Side-chain swaps in a minibinder against a Dialister flavodoxin-like protein

A loop tryptophan, flanked in sequence by another tryptophan and a phenylalanine, was the most distinctive residue of the site on this target, a flavodoxin-like domain-containing protein from Dialister. Beside the loop ran a helix bearing a methionine, several leucines and an arginine. The starting design was an 85-residue minibinder of four helices.

Target sequence: MKILTVYFSKTGHTKAIAEMIHKAVGGELGEIRTKRSYAPSYGMAVLQGGLEQLRKSLPELAEMPETAEYDVIFVGSPVWWFTLTPAVKSFISKAEWKGKRIYPFFTSGGQPGKTANDFKRLLEDKGALVGSSLSVPYKRNLLQRPVDEIIRWAEKNKCKE

Starting binder sequence: GLSPMEKLAIEFFSKVRDALKSGKSVEEQDKIVEDDLFRLMKKYGFSMEEIIYVVQNADENSPPQIVREKKLFEELFYSLKAELN

Predicted complex (target, then binder):
Amino acid sequence: MKILTVYFSKTGHTKAIAEMIHKAVGGELGEIRTKRSYAPSYGMAVLQGGLEQLRKSLPELAEMPETAEYDVIFVGSPVWWFTLTPAVKSFISKAEWKGKRIYPFFTSGGQPGKTANDFKRLLEDKGALVGSSLSVPYKRNLLQRPVDEIIRWAEKNKCKE
Amino acid sequence: GLSPMEKLAIEFFSKVRDALKSGKSVEEQDKIVEDDLFRLMKKYGFSMEEIIYVVQNADENSPPQIVREKKLFEELFYSLKAELN
């Protein structure tokens, strides 16, 4: 069984969760990178992502980890404007998902919106087997879930057969 | 009543929607929105994150006007998402 943890992150919050998952489950870790960088300021980057979404545009990717060889994939995104980022939507649209077990995770300022449902819909439309998702709030740069819960969630899902 | 931050956020997001409907180029729309946000930050002393997130993170304890603003943007986003499938 081959495992991939893949994520997009702007401020490092989603990256930190991806690293905890990767450390707990092993396998490979990959970062989704957009060809054009979002603004350095997080608020402006989030605004730019919202405008992309309203225009129905998806950013081009500079770095797109391959998914084809993996059986289990943990997919991470910040929550921007009530849902996963356009970067991660672009990745989902281009990568291979059929028959793979997928476990979404997402970071927010406390309101995940419809992110879990959107991950499930988008990935199932690509033939993925979408499992439980993990909602991870941050407040004032502070992780709001116990690290133990994140690790146990990842390990539980790694062991499902 | 609404706080000064909440009034500002409602006004700003209304201007975002107006820019998107303006018929201007993507680059012009982005500049208008970015310049307006920087102007508001300087004038009122709020961070960009505060303005954006007061709407994005609204919940049942938020003022009805802020909850309505969040619902308006959610509706727009889900109309757009139907076309990704």

All structures were computed, and the effects of the swaps were judged from calculated interface scores rather than by experiment. Each trial altered the incumbent, meaning the best binder so far.

Trial 1. Asp30Glu lengthened an acidic side chain in binder helix 2 that formed a salt bridge with target Arg55. The variant scored below the starting design and was dropped. It could not be placed reliably on the target, so its contacts, and the reason for the decline, remained uncertain.

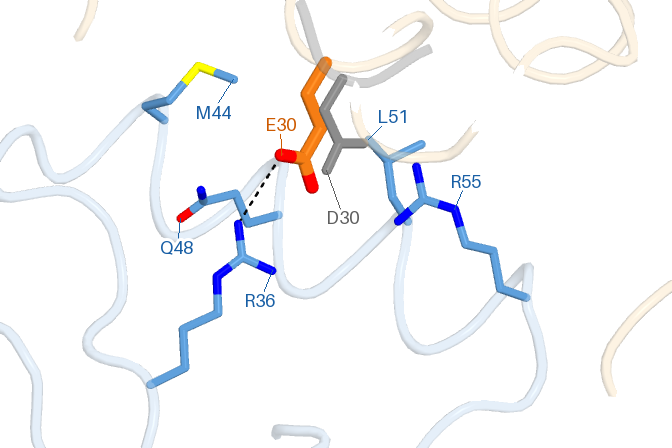
Asp30Glu is shown with the old side chain in gray, the new one in orange, and target residues including Gln48, Leu51 and Arg55 in blue. Each close-up shows one of several predicted models, with close polar atoms joined by dashes; the discussion ignores those that don't recur across predictions.

Trial 2. Val55Met replaced a helix 3 valine that had no consistent contact with the target. Predicted affinity increased greatly, and the variant became the incumbent. Met55 lay against target Trp81, suggesting that its longer, flexible side chain reached an indole ring that valine could not. The binder also shifted: its Glu27 formed a salt bridge with target Arg36, its Val33 met Leu51 and its Ile52 met Tyr42. Meanwhile, binder Gln56, Leu76 and Leu80 left target Phe82, Leu54 and Lys56, respectively. Some of the gain may have come from this repositioning.

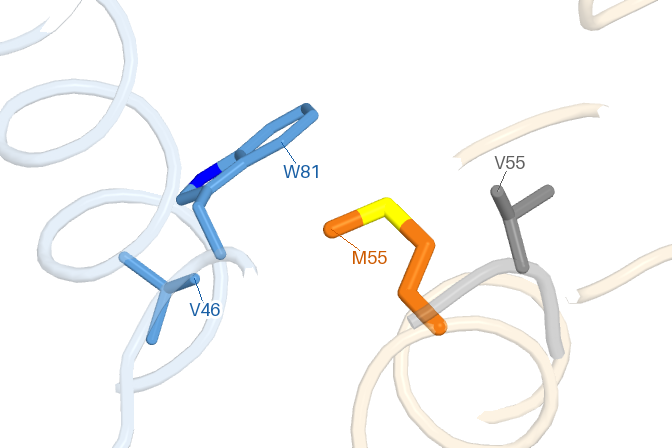
Val55Met is shown with target Val46 and Trp81.

Trial 3. Val33Ile, Glu74Lys and Lys81Leu were made together. Val33 had touched target Leu47 and Leu51, Glu74 had rested on target Phe82, and Lys81 had lain against target Leu54, close to the target's Lys89. The modelled interface improved, and all three swaps were carried forward. Ile33 retained only Leu51, while Lys74 and Leu81 stayed on Phe82 and Leu54. Binder Glu27 lost its salt bridge, and binder Lys70 left Phe82. Leu81 plausibly relieved repulsion between positive charges while suiting its nonpolar neighbor, but no swap could be credited individually.

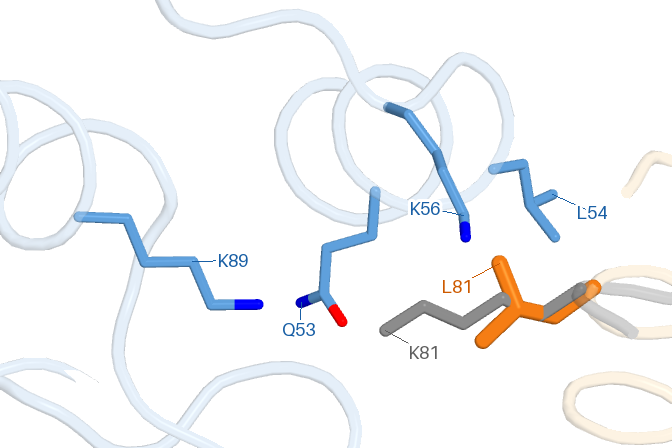
Lys81Leu is shown with target Gln53, Leu54, Lys56 and Lys89.

Trial 4. The next swaps were Leu20Ile, Gln29Leu and Phe77Leu. Leu20 had contacted target Leu54 and Arg55, Gln29 had hydrogen-bonded to that arginine, and Phe77 had nestled among target Gly50, Gln53, Leu54, Trp81 and Phe82. The variant scored far below the incumbent and yielded no trustworthy model of the complex. Removing the aromatic ring or the hydrogen-bonding amide could have been responsible, though neither explanation could be checked.

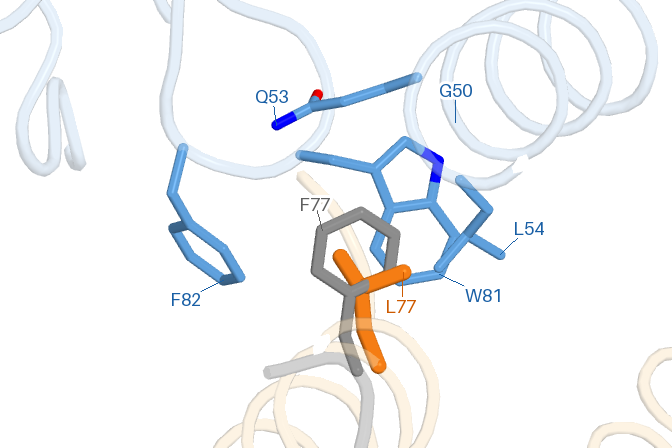
Phe77Leu is shown with target Gly50, Gln53, Leu54, Trp81 and Phe82.

Trial 5. Asn57Gly removed the side chain from a helix 3 residue joined to target Lys139 by a backbone hydrogen bond. Predicted affinity was essentially unchanged, and the incumbent stayed. Glycine made the same bond, which suggested that the asparagine side chain contributed little.

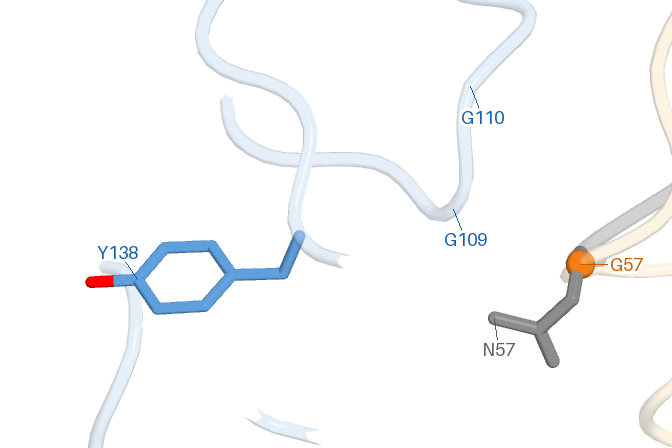
Asn57Gly is shown with target Gly109, Gly110 and Tyr138.

Trial 6. Phe12Asn, Glu60Ile and Tyr78Val were combined. Phe12 had rested on target Leu47, Glu60 had hydrogen-bonded to target Gln111, and Tyr78 had lain against target Phe82 and Lys114. The variant underperformed the incumbent in silico. Neither Asn12 nor Val78 kept a stable contact, Ile60 only grazed Gln111, and binder Phe77 parted from Phe82. The smaller side chains probably could not span the distances the rings had covered, and isoleucine offered no polar group, but the costs could not be separated.

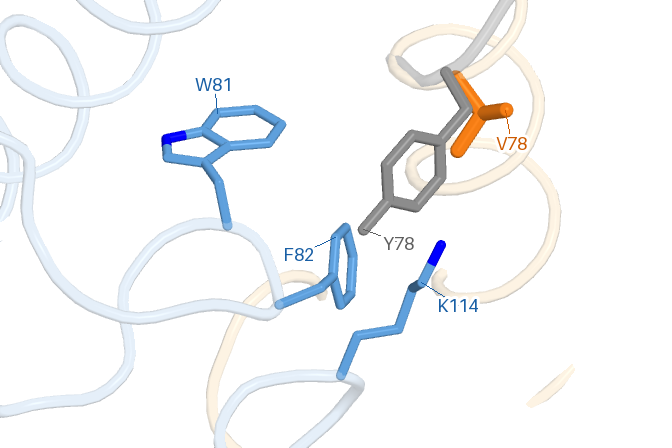
Tyr78Val is shown with target Trp81, Phe82 and Lys114.

Trial 7. This trial introduced Ile33Met, Asn57His and Asp59Ser. Ile33 had touched target Leu51, Asn57 had made the backbone bond to target Lys139, and Asp59, in a binder loop, had formed a salt bridge with that lysine while touching target Gln111. The modelled interface deteriorated. Met33 remained on Leu51, His57 contacted target Gly109 instead of Lys139, and Ser59 scarcely reached Gln111, which also lost its hydrogen bond with binder Glu60. Disruption of this polar network seemed the likeliest cause.

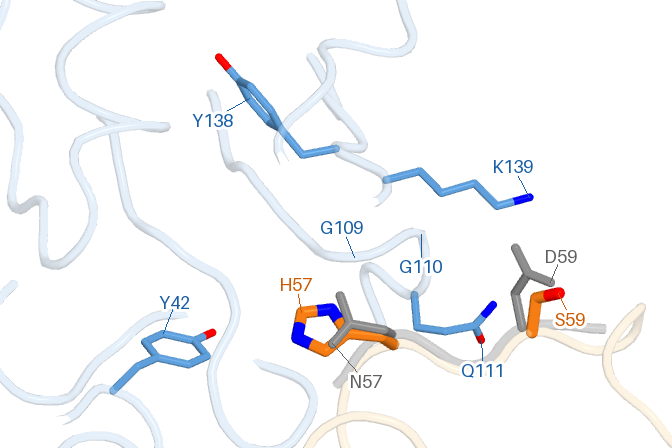
Asn57His and Asp59Ser are shown with target residues including Gly109, Gln111 and Lys139.

Trial 8. Lys81 having become leucine, Leu81Glu now put a negative charge at this helix 4 contact with target Leu54. The variant scored about level with the incumbent and was not adopted. Glu81 still touched Leu54, presumably through its methylene groups, although binder Phe77 lost target Phe82. Position 81 thus appeared not to need a fully nonpolar side chain.

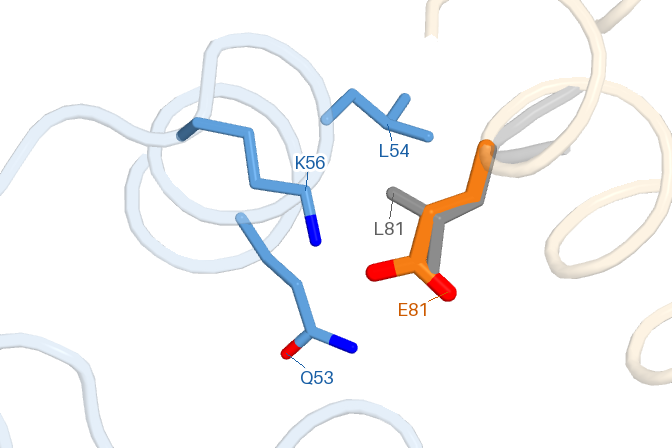
Leu81Glu is shown with target Gln53, Leu54 and Lys56.

Trial 9. Leu84Val shortened a side chain at the end of helix 4 that also rested on target Leu54. Predicted affinity held steady, and the incumbent was retained. Val84 only brushed Leu54, so close packing at this position was probably dispensable.

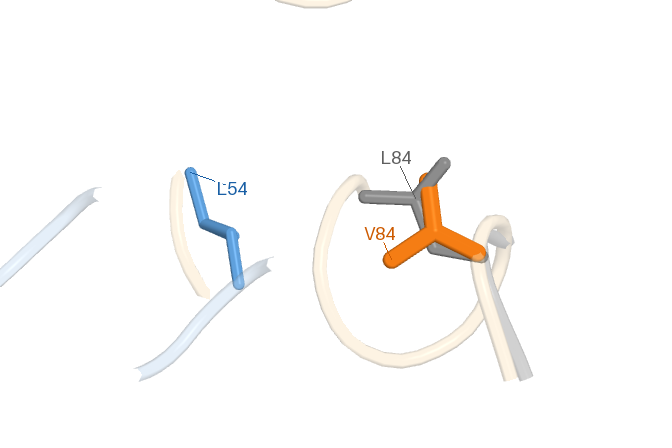
Leu84Val is shown with target Leu54.

Trial 10. Phe77Asn, made alone, replaced the ring lying between Gly50, Gln53 and Leu54 of the target helix and Trp81 and Phe82 of the target loop. Predicted affinity decreased sharply. Asn77 touched only Trp81, and binder Asp59 no longer rested on target Gln111. A small polar amide apparently could not fill the largely nonpolar space in which the phenyl ring had bridged helix and loop.

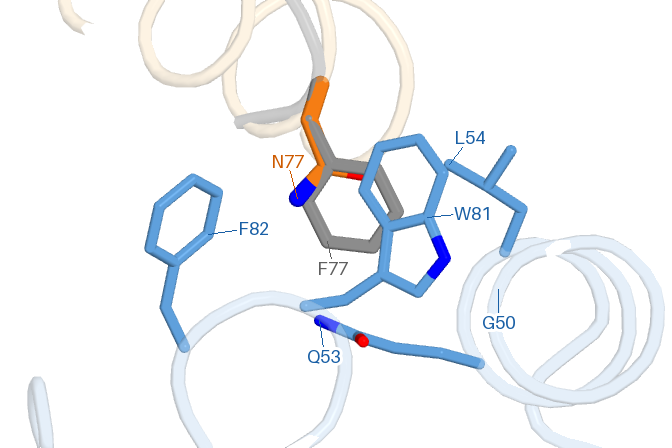
Phe77Asn is shown with target Gly50, Gln53, Leu54, Trp81 and Phe82.

Trial 11. Glu34Pro changed a helix 2 residue that lay against target Met44. The modelled interface neither improved nor deteriorated appreciably, and the incumbent stood. Proline often distorts helices, but here it preserved the Met44 contact, which seemed to require no charge.

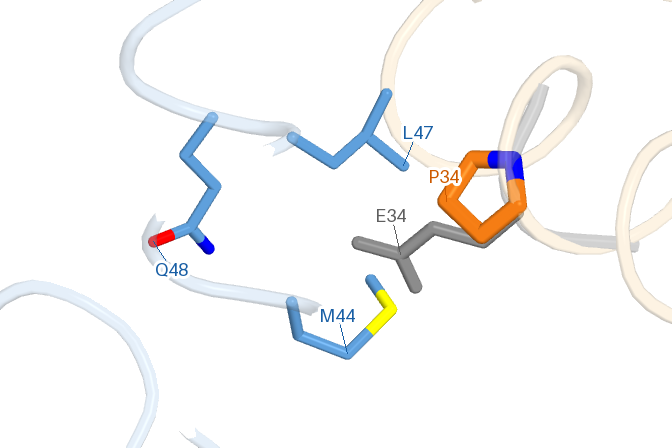
Glu34Pro is shown with target Met44, Leu47 and Gln48.

Trial 12. Phe13Met and Asn57Tyr accompanied Phe77Asn. Phe13 had contacted target Trp81, Asn57 had bonded to target Lys139, and Phe77 had spanned the target's helix and aromatic loop. The combination heavily underperformed the incumbent in silico. Met13 hardly reached Trp81, Tyr57 exchanged the backbone bond for contacts with target Tyr42 and Gly109, and Asn77 again kept only Trp81. Binder Lys70 met target Gln111, while binder Tyr78 left target Phe82. Given trial 10, Phe77Asn could have sufficed for the decline, leaving the effects of its companions unknown.

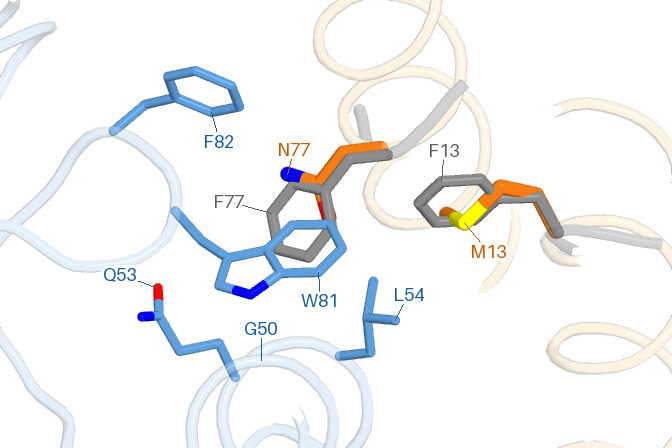
Phe77Asn and Phe13Met are shown with target residues including Leu54, Trp81 and Phe82.

Trial 13. Gln56Glu placed an acid where a helix 3 glutamine had touched target Val46 and hydrogen-bonded to the target backbone at Val79 and Trp81. The variant roughly matched the incumbent in silico and was not kept. Glu56 instead lay against target Tyr42 and hydrogen-bonded to it, while binder Ile33 and Lys70 gained target Leu47 and Gln111, respectively. A carboxylate cannot donate hydrogen bonds as an amide does, but the new contacts may have compensated.

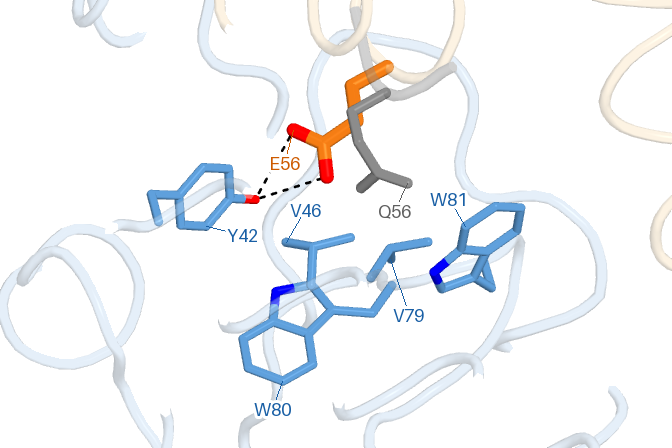
Gln56Glu is shown with target Tyr42, Val46, Val79, Trp80 and Trp81.

Trial 14. Met48Arg, Phe77Leu and Leu80Phe were tested together. Met48 had covered target Gly43, Leu80 had touched target Leu54, and Phe77 had occupied the space between the target's helix and loop. The modelled interface deteriorated greatly. Arg48 and Phe80 kept the same partners, whereas Leu77 held target Leu54, Trp81 and Phe82 but lost Gly50 and Gln53. Binder Lys70 and Leu81 picked up Phe82 and Gln53, while binder Ile52 and Tyr78 left target Val46 and Phe82. Together with trial 4, this suggested that hydrophobicity without the ring's size and shape was insufficient at position 77, although leucine was never tested there alone.

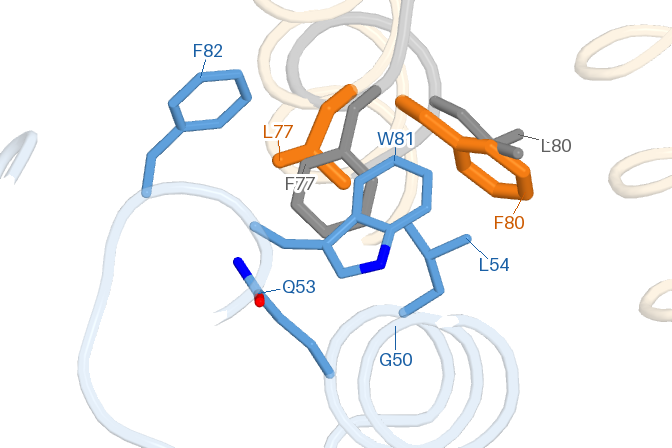
Phe77Leu and Leu80Phe are shown with target Gly50, Gln53, Leu54, Trp81 and Phe82.

Trial 15. Leu84Met put an unbranched side chain in place of a leucine that contacted target Leu54. Predicted affinity stayed about the same, so the incumbent remained. Like valine, methionine made only a glancing contact, reinforcing the inference that position 84 was peripheral.

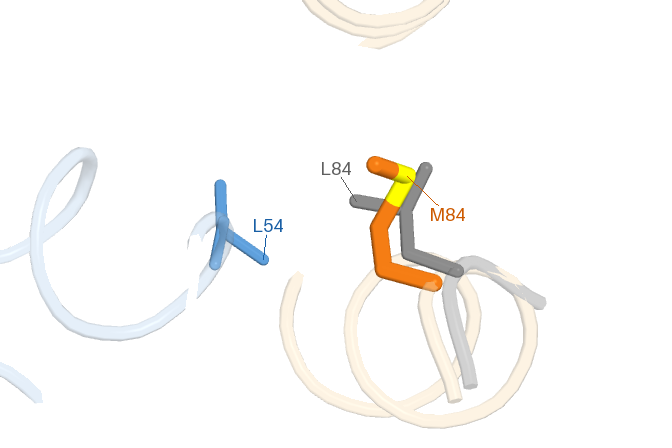
Leu84Met is shown with target Leu54.

Trial 16. The swaps were Val26Asp, Asn57Leu and Asp59Tyr. Val26 had rested on target Arg55, Asn57 and Asp59 had both engaged target Lys139, and Asp59 had also touched target Gln111. The variant scored below the incumbent. Asp26 added a salt bridge and a backbone hydrogen bond with Arg55, but Leu57 merely skimmed target Gly109 and Tyr59 found no lasting partner. Binder Gln56 and Glu60 lost their hydrogen bonds to target Val79 and Gln111, although binder Lys70 reached Gln111. The losses around Lys139 and Gln111 probably outweighed any benefit at Arg55.

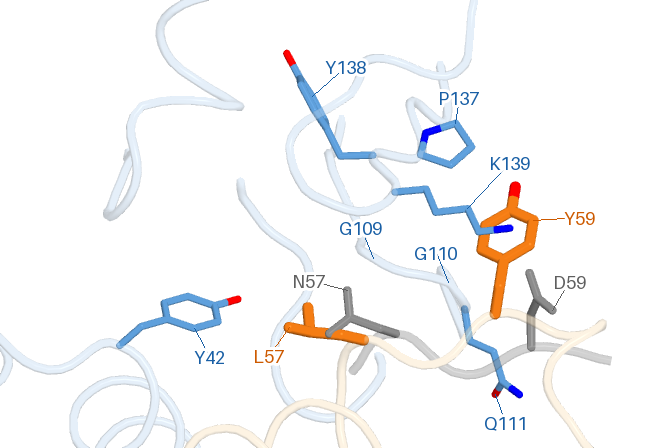
Asp59Tyr and Asn57Leu are shown with target residues including Gly109, Gln111 and Lys139.

Trial 17. Glu34Ala, Phe38Tyr and Phe77Ser altered the helix 2 residues lying on target Met44 and the ring lodged beside target Leu54 and Trp81. Predicted affinity decreased steeply. Ala34 nearly lost Met44, Tyr38 retained it, Ser77 touched only Trp81, and binder Tyr78 left target Phe82. Serine's resemblance to asparagine, both being small and polar, made position 77 the likeliest source of the decline.

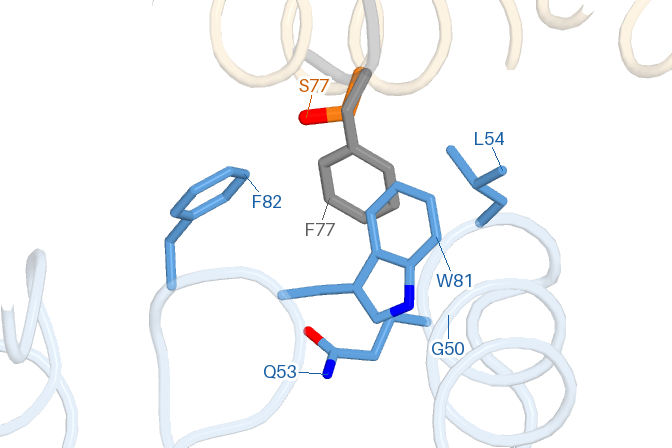
Phe77Ser is shown with target Gly50, Gln53, Leu54, Trp81 and Phe82.

Trial 18. Val26Glu placed an acid where valine had lain against target Arg55. The variant scored on a par with the incumbent and did not replace it. Glu26 touched the arginine without forming a salt bridge, which may explain why the complementary charge brought no clear gain.

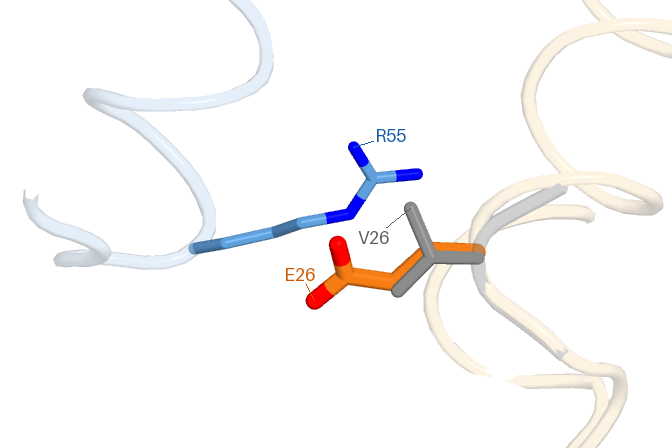
Val26Glu is shown with target Arg55.

The best design overall was the incumbent from trial 3, carrying Val33Ile, Val55Met, Glu74Lys and Lys81Leu. It scored far above the starting design, and its interface was predicted with confidence.

Final binder sequence: GLSPMEKLAIEFFSKVRDALKSGKSVEEQDKIIEDDLFRLMKKYGFSMEEIIYVMQNADENSPPQIVREKKLFKELFYSLLAELN

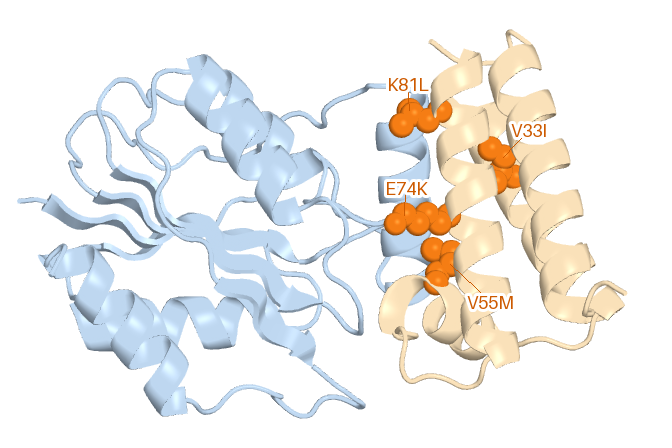
The final complex is shown with the target in pale blue, the binder in pale orange and the side chains that differ from the start as orange spheres.

The predictions chiefly favored a binder that gathered large nonpolar side chains around target Trp81: methionine at position 55 to reach the indole, and phenylalanine at 77 to bridge the aromatic loop and the helix bearing Leu54. Every replacement of Phe77, whether by leucine, asparagine or serine, accompanied a large decrease in predicted affinity. On the less direct evidence of combined swaps, the predictions also favored keeping aromatic residues at binder positions 12 and 78 and acids at 59 and 60, facing target Lys139 and Gln111. Similar evidence argued against bulky residues at binder position 57, where asparagine or glycine preserved the backbone bond, and against a positive charge at 81, near target Lys89. Opposite target Arg55, aspartate was preferred to glutamate at binder position 30. Binder positions 26, 34, 56 and 84 tolerated the single swaps tried and appeared to leave more room for variation.